# Side-chain changes in a minibinder against a DMP19 family protein

The target is a DMP19 family protein from Bacteroidota, possibly a single domain of it.

Target sequence: MNLRNKIVEKEDIESLFSLNDNSDFSIALYEILVNRNEKKPNSLNEIELNLFLCMHLENAGQADSILTFLQEWFPQQNEKVIKSLNEIGATKSSKIIKKAIELLPENGSWFYESSDENSEKLMKKLDSEFSNYPDGSMRDLYRKYAEKHRIEL

Starting binder sequence: MSEAKRKRIVRIIARIAKLQEKKRRDGDERTEYVLRGYLSYLKHSYSEEDIEEALAEYLALRS

A model of the two together, with the target as the first chain:
């Protein structure tokens, strides 16, 4: 069993911050936050929630689409995720996501069921722009933010 | 179950099926996390009966 899995199983925050690889750090932190949210829904503090939302958004954009986050997983957190992205320093991503949210149907309908061709092209462009890491490594931003707010974790 | 809820669950099931194929093809760790996210989301957002009903509809449409 690797060190990352042991850190997650024990929620060992001290050992989390001893990880040198930001990918290992981000994966461990993500899994800890997911476990905390599953154990006690809506219990994440502001720092944890900022990381939780940004990490879910990145995972959605990289493996699926930003609409997975914006319309499926967390439609009620769309304004919050804009702020969360700014808090960690992902300001270009924040602007991209804000534009994507502005394209969403006000009634909550699935984007691709009701959008016109120009809106679909723009959404695909925004999804691609987000997924190409306009603010650089998100994992570097997560670690920097988490280190700044370590006492809150 | 409402029509809107049913359509949403069916769409999510179809997405999960696509991601499962992507995982088999690529083995990407990030795809695994998105799959776990969707499965967790379904479990906490919808009843087992609604999920089973939507799954049956999804499978019937593909047969």
């Amino acid at each position: 069993m690797n060190l990352r899995n042991k850190i997650v199983e024990k929620e060992d925050i001290e050992s989390l911050f001893s990880l040198n690889d930001n990918s290992d750090f981000s994966i461990a932190l993500y899994e800890i936050l997911v476990n905390r949210n599953e154990k006690k829904p809506n219990s994440l503090n502001e720092i944890e929630l900022n990381l939780f939302l940004c990490m879910h958004l990145e995972n959605a954009g990289q493996a699926d689409s930003i609409l997975t986050f914006l319309q499926e997983w967390f439609p009620q957190q769309n304004e919050k995720v804009i702020k969360s992205l700014n808090e960690i320093g992902a300001t270009k991503s924040s602007k991209i996501i804000k534009k994507a949210i502005e394209l969403l149907p006000e009634n909550g309908s699935w984007f691709y069921e009701s959008s016109d061709e120009n809106s679909e092209k723009l959404m695909k462009k925004l999804d691609s722009e987000f997924s190409n890491y306009p603010d650089g490594s998100m994992r570097d931003l997560y670690r920097k933010y988490a280190e700044k707010h370590r006492i809150e974790l | 179950m409402s029509e809107a809820k049913r359509k949403r669950i069916v769409r999510i099931i179809a997405r999960i099926a696509k991601l499962q194929e992507k995982k088999r093809r690529d083995g990407d760790e990030r795809t695994e996390y998105v799959l776990r996210g969707y499965l967790s989301y379904l479990k906490h957002s919808y009843s087992e009966e609604d999920i089973e009903e939507a799954l049956a509809e999804y499978l019937a449409l593909r047969s």

All structures and outcomes described here are predictions from modelling, and none has been checked by experiment.

## The end of binder helix 2

In step 1, the H44→V variant is thought to leave the binder better able to bind the target than the starting design. H44, late in binder helix 2, has no stable contact, whereas valine packs against target E38 and P41. In helix 1, binder R11 and R15 also gain contacts with target E72. A compact nonpolar group probably suits the proline ring and the glutamate's carbon stem. This variant becomes the incumbent, the best design so far, on which the next change is made.

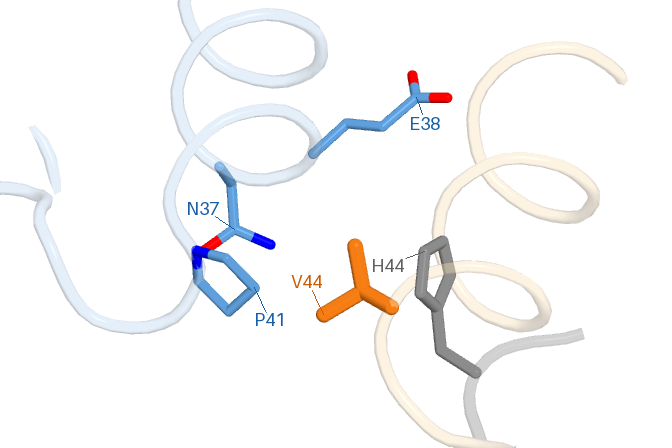
H44→V beside target N37, E38 and P41, with the old side chain in gray, the new one in orange and target residues in blue. In every panel, a dashed line is a polar contact in that particular model; the discussion ignores those that don't recur across predictions.

After K43→Y in step 2, the binder is predicted to hold the target about as tightly as the incumbent does. The lysine packs against target E38 and forms a salt bridge with it, while tyrosine finds no lasting partner. The ion pair seems to contribute little, perhaps because water competes for both charges. K43 stays.

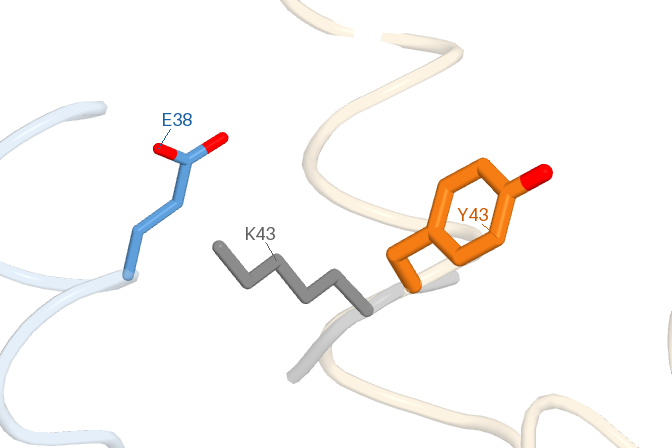
K43→Y with target E38.

In step 3, the V44→A form performs worse against the target than the incumbent in the prediction. The variant cannot be placed on the target with confidence, so its contacts are unknown. Alanine is plausibly too short to reproduce valine's packing on target E38 and P41. V44 is retained.

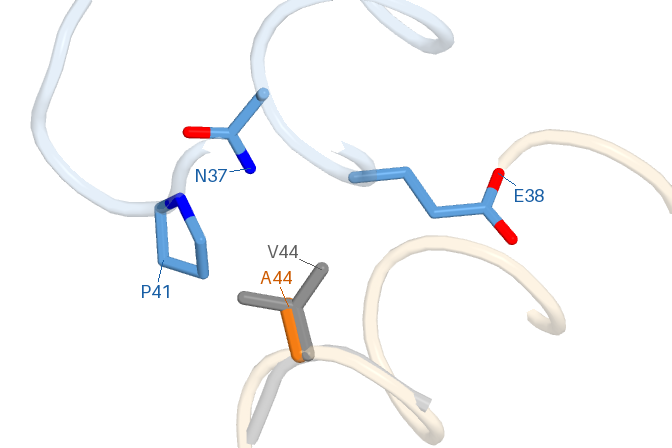
V44→A, laid onto the earlier design's pose, with target N37, E38 and P41.

## Along the face of helix 2

With Y41→V in step 4, the model suggests that the binder may well bind the target more avidly. The tyrosine packs on target W73 and F74 and hydrogen-bonds to the backbone of target E72 and W73. Valine gives up the hydrogen bonds but keeps the packing, which suggests that a smaller aliphatic group fits this aromatic patch more comfortably. The change is carried forward.

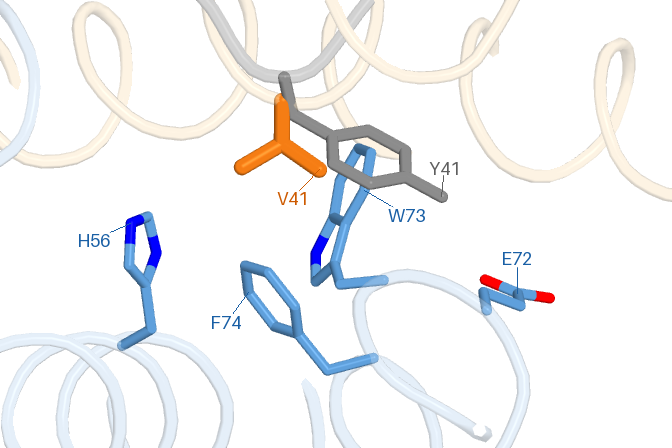
Y41→V with target H56, E72, W73 and F74.

With Y33→S in step 5, the binder is expected to bind more tightly. The tyrosine, earlier in helix 2, rests on target I27, while serine only grazes target I27, Y30 and E31. The contacts do not explain the gain, although removing a bulky ring may let the helix settle more easily. S33 joins the incumbent.

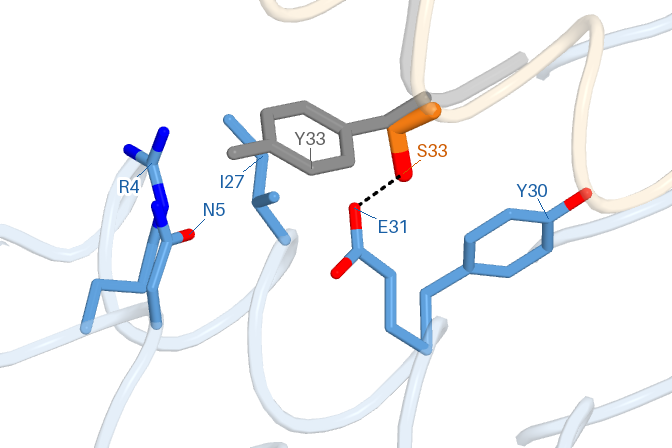
Y33→S with target R4, N5, I27, Y30 and E31.

Step 6 tries K43→Y on this newer background, and the variant is thought to be about as able to bind the target as the incumbent. The salt bridge to target E38 again disappears with nothing in its place. Elsewhere, binder I16 gains packing on target W73, while binder R8, R15 and R30 lose hydrogen bonds. The lysine looks dispensable in both backgrounds, but the incumbent is unchanged.

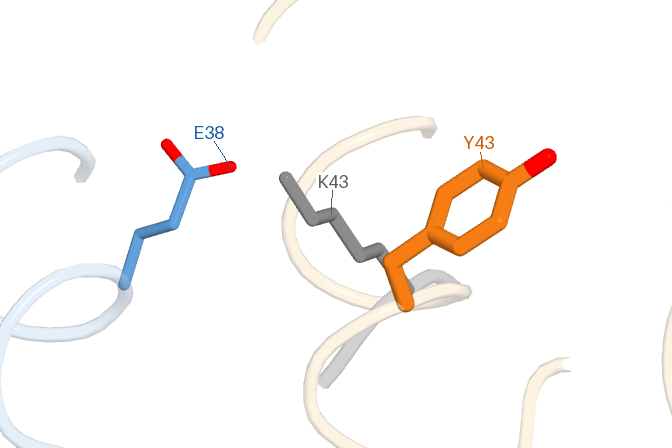
K43→Y with target E38.

After V41→W in step 7, the modelled binder holds the target more loosely than the incumbent does. Tryptophan packs on target W73 and F74, as valine does, and adds a hydrogen bond to the W73 backbone. Tyrosine also bonds to that backbone and also trails valine, so the likely cost of a large ring here outweighs the extra bond. V41 remains.

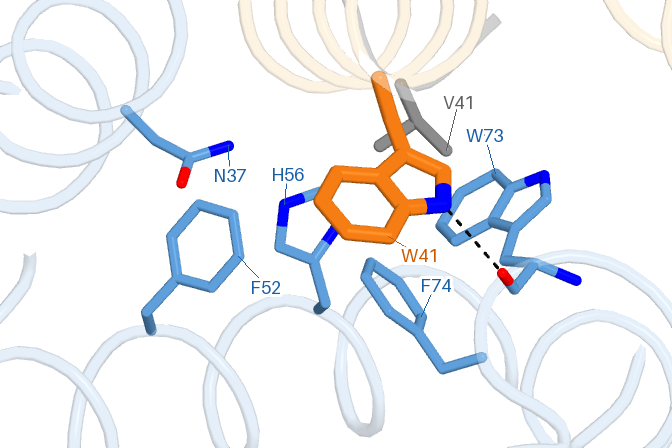
V41→W with target N37, F52, H56, W73 and F74.

In step 8, the L19→I/V34→E form is computed to perform far worse against the target than the incumbent. Beforehand, L19 in binder helix 1 only brushes target A63, and binder V34 packs on target N59. The variant has no reliable pose. Forcing a carboxylate into a packed site is a plausible cause, but isoleucine's branching could also disturb helix 1, and neither change is tested alone. Both are dropped.

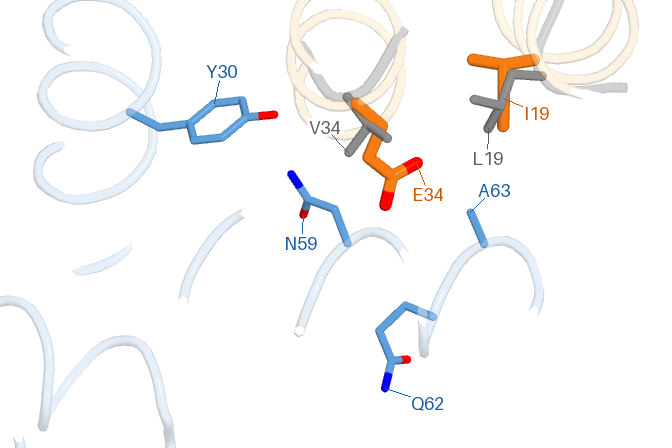
L19→I/V34→E with target Y30, N59, Q62 and A63.

With G37→D in step 9, the prediction is that the binder may well bind less avidly. Binder G37, midway along helix 2, makes only slight contact with target Y30, V34 and H56. Aspartate hydrogen-bonds to target Y30, H56 and N59 and packs against Y30, H56 and W73, while binder I12 loses its packing on target W73. Stripping water from a charge in this aromatic enclosure may cost more than the new bonds repay. Glycine is kept.

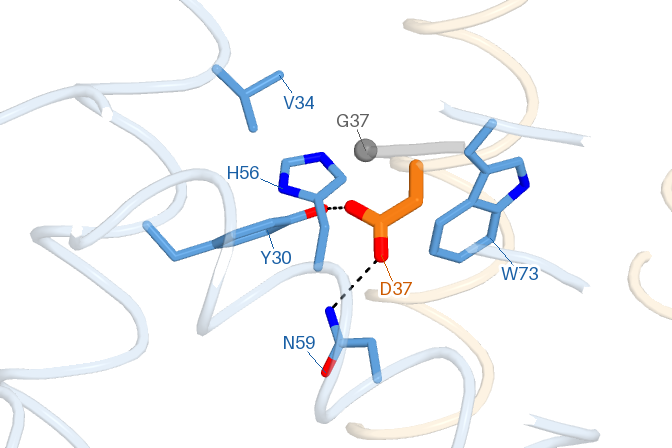
G37→D with target Y30, V34, H56, N59 and W73.

## Polar and nonpolar contacts of helix 2

With E29→D/R36→K in step 10, the binder is expected to bind much more tightly. At the start of helix 2, aspartate preserves glutamate's salt bridge to target R4 and adds packing against it. Lysine keeps arginine's hydrogen bond to target N35 and adds packing and a salt bridge with target E31. Binder R15 and I16 also come to rest on target W73, while binder K43 loses its bridge to target E38.

Both changes conserve charge and shorten the side chain, which may allow a closer fit, but their shares of the gain cannot be separated. Both enter the incumbent.

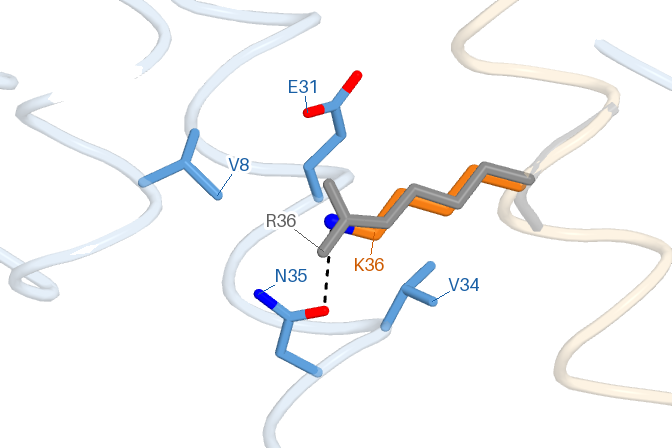
R36→K with target V8, E31, V34 and N35.

Step 11 applies V44→A to this incumbent, and the variant is thought to be far less able to bind the target. Valine's packing on target E38 and P41 gives way to glancing contact with target N37 and P41. Binder K36 loses its hydrogen bond to target N35, and binder R15 leaves target W73. Valine therefore appears to steady the interface beyond its own site, and it stays.

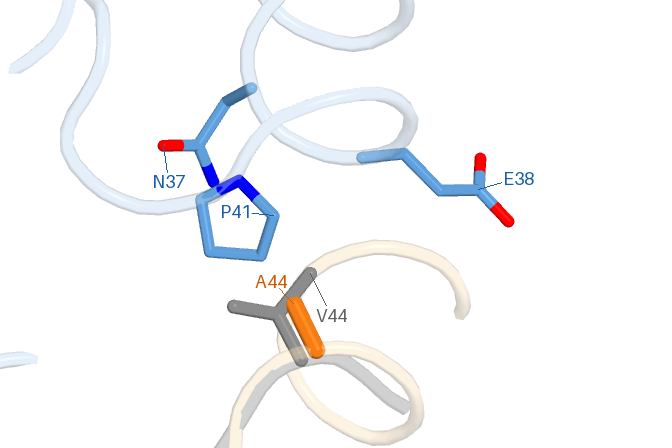
V44→A with target N37, E38 and P41.

After Y38→F in step 12, the binder is predicted to hold the target more loosely than the incumbent does. The ring still packs on target W73 and now also on target T68, but binder R15 and I16 lose their packing on W73, and R15 its packing on target E72. The tyrosine hydroxyl has no steady hydrogen bond to the target in the incumbent, so any benefit may be indirect, through the seating of helix 1. Y38 is retained.

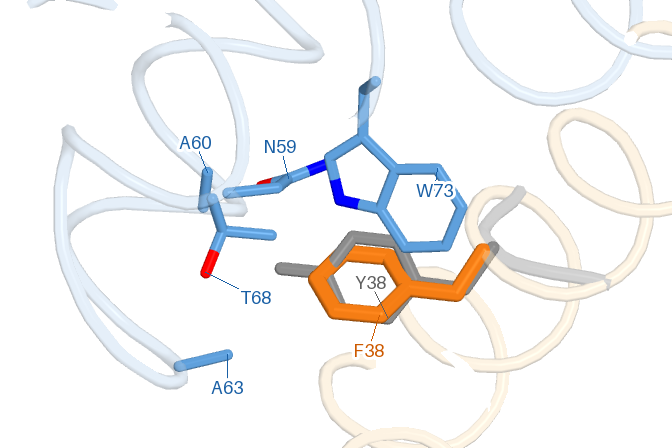
Y38→F with target N59, A60, A63, T68 and W73.

## Helix 1 and target E72

In step 13, the R15→Y/L42→F form performs on a par with the incumbent in the model. Binder R15 packs on target T68, E72 and W73 and forms a salt bridge with E72. Tyrosine keeps that packing, extends it to target D64 and replaces the bridge with a hydrogen bond. In helix 2, binder L42 has no regular contact, and phenylalanine merely skims target W73. Neither change is adopted.

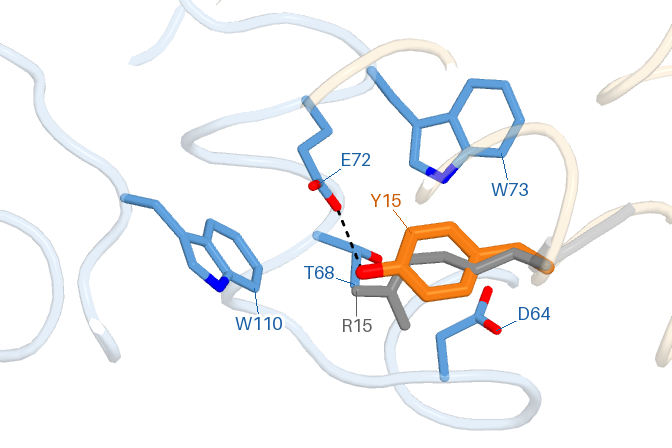
R15→Y with target D64, T68, E72, W73 and W110.

With R15→Y alone in step 14, the modelled binder may well bind the target much as before. Tyrosine again covers target D64, T68, E72 and W73, this time with neither a salt bridge nor a hydrogen bond to E72. Broad packing thus seems able to substitute for the charge at this position, and L42→F evidently adds little in the previous step. The incumbent keeps R15.

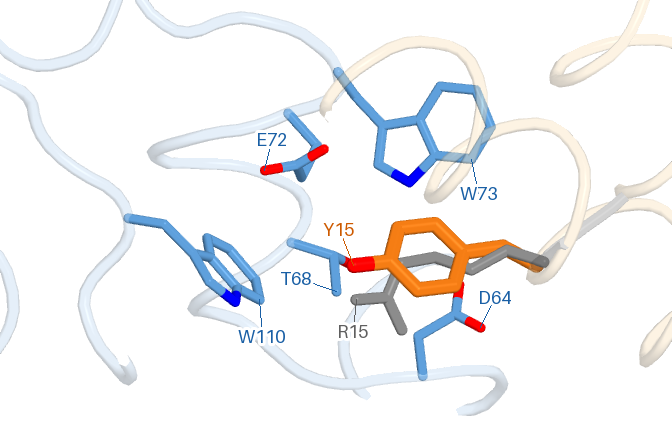
R15→Y with target D64, T68, E72, W73 and W110.

With R8→A/R11→L in step 15, the binder is expected to bind far less tightly. Both arginines pack on target E72, and R11 also bridges to it and lies against target W110. Alanine makes no stable contact, leucine scarcely reaches E72, and binder I12 and R15 lose packing as well. Long, positive side chains probably secure helix 1 on this acidic surface, although the loss cannot be assigned to either position alone. Both arginines stay.

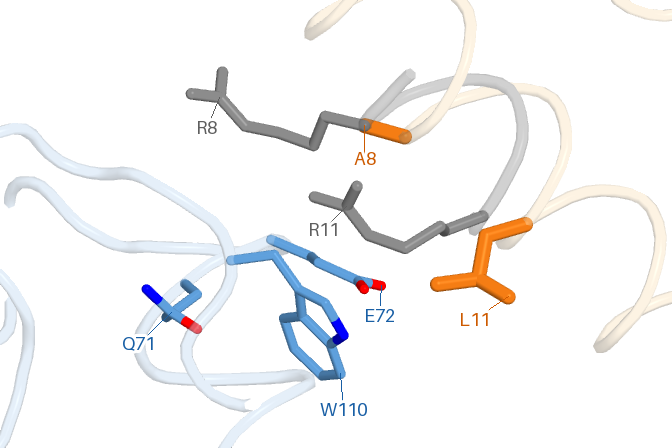
R8→A/R11→L with target Q71, E72 and W110.

## Helix 2 and the adjoining loop

In step 16, the V44→D variant is thought to leave the binder far less able to bind the target. Aspartate loses valine's packing on target E38 and P41 and finds no other partner, and the salt bridge from binder K7 to target E113 also goes. A carboxylate is probably repelled by E38 and offers little to the proline ring. Histidine, alanine and aspartate all trail valine here, and V44 remains.

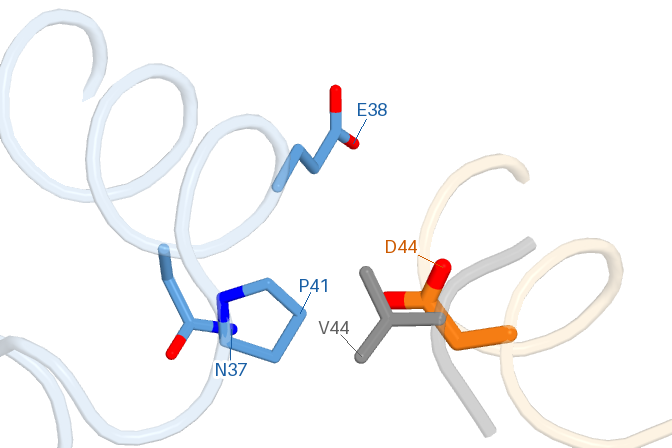
V44→D with target N37, E38 and P41.

After K36→N in step 17, the predicted hold on the target is looser than the incumbent's. Lysine packs and pairs with target E31 and hydrogen-bonds to target N35, whereas asparagine makes only marginal contact with target E31 and V34. The short, neutral amide seems to lack the reach and charge that this site favors. K36 is kept.

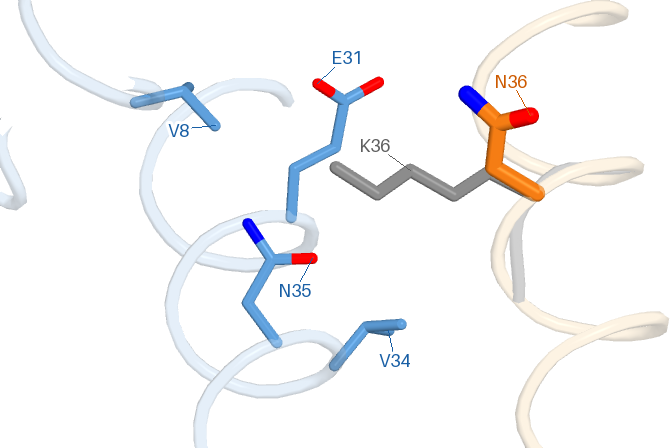
K36→N with target V8, E31, V34 and N35.

In step 18, the Y46→R form is modelled to perform worse against the target than the incumbent. In the loop after binder helix 2, both tyrosine and arginine make only faint contact with target E72, so local contacts do not account for the result. The loss may be indirect, since binder K7 parts from target E113 and binder R15 loses packing on target E72 and W73. Y46 stays.

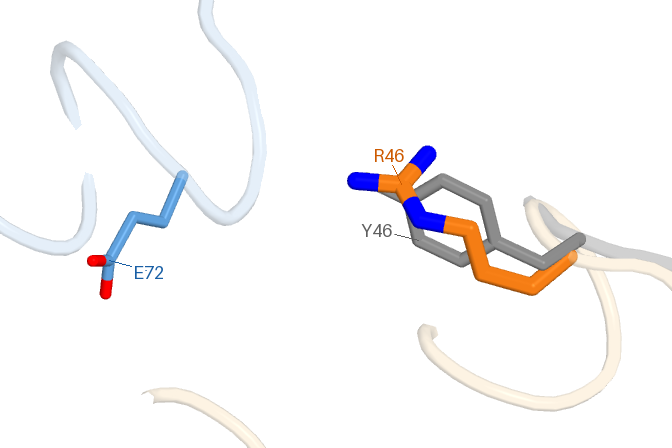
Y46→R with target E72.

With Y38→F/V41→L in step 19, the prediction is that the binder may well bind much as before. Phenylalanine keeps tyrosine's contact with target W73 and adds target N59 and A63. Leucine keeps valine's contacts with target W73 and F74 and adds target H56. Binder R15 and I16 lose the same packing as in step 12. Because Y38→F alone is unfavorable, leucine may be compensating, but it is not tested separately. The incumbent stands.

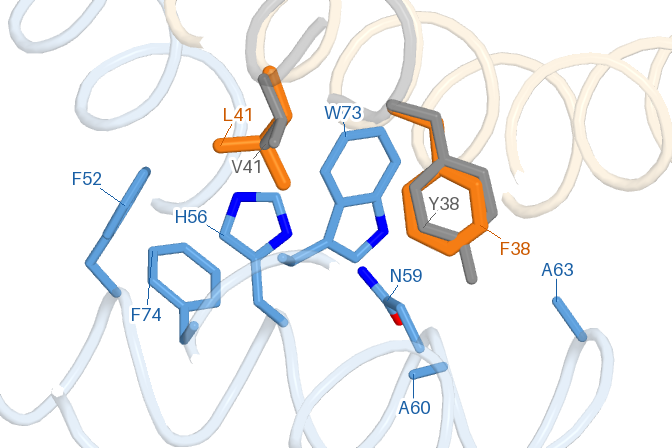
Y38→F/V41→L with target F52, H56, N59, A60, A63, W73 and F74.

## The resulting complex

The best design overall is that of step 10, which carries E29→D/Y33→S/R36→K/Y41→V/H44→V. It is predicted to bind far better than the starting design, and its interface is modelled with confidence.

Final binder sequence: MSEAKRKRIVRIIARIAKLQEKKRRDGDDRTESVLKGYLSVLKVSYSEEDIEEALAEYLALRS

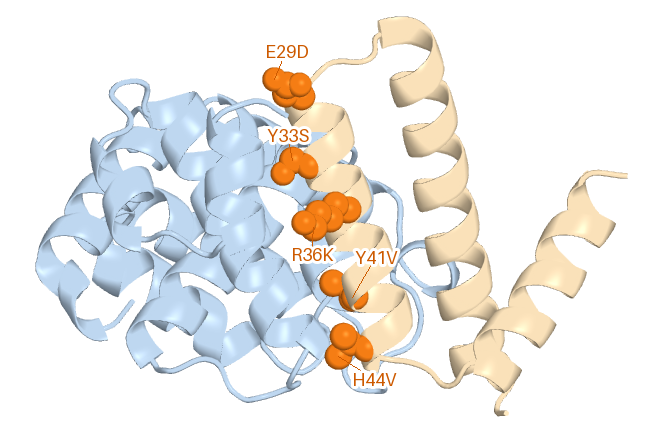
The whole final complex, with the target in pale blue, the binder in pale orange and side chains that differ from the start as orange spheres.

## What this target wants from a binder

The predictions favor compact nonpolar side chains on helix 2. Binder V44 against target E38 and P41 is the best-supported example, and binder V41 suits target W73 and F74 better than tyrosine or tryptophan does. Binder I12, R15, I16 and Y38 complete the packing around target W73. Tyrosine is preferred to phenylalanine at binder position 38 when nothing else changes, and serine to tyrosine at position 33.

Around this packing, the predictions favor complementary charges: binder D29 at target R4, binder K36 at target E31, and the binder pair R8 and R11 at target E72. Binder K7 and R30 also form salt bridges, with target E113 and E58 respectively, but are never varied. Not every bridge appears necessary, since binder R15 and K43 each tolerate tyrosine.

The changes to avoid in the binder are aspartate at 37 or 44, alanine at 44, large rings at 41, asparagine at 36, arginine at 46, and the pairs R8→A/R11→L and L19→I/V34→E. Added hydrogen bonds are a poor guide on this surface, where the predictions appear to reward a comfortable fit more than extra contacts.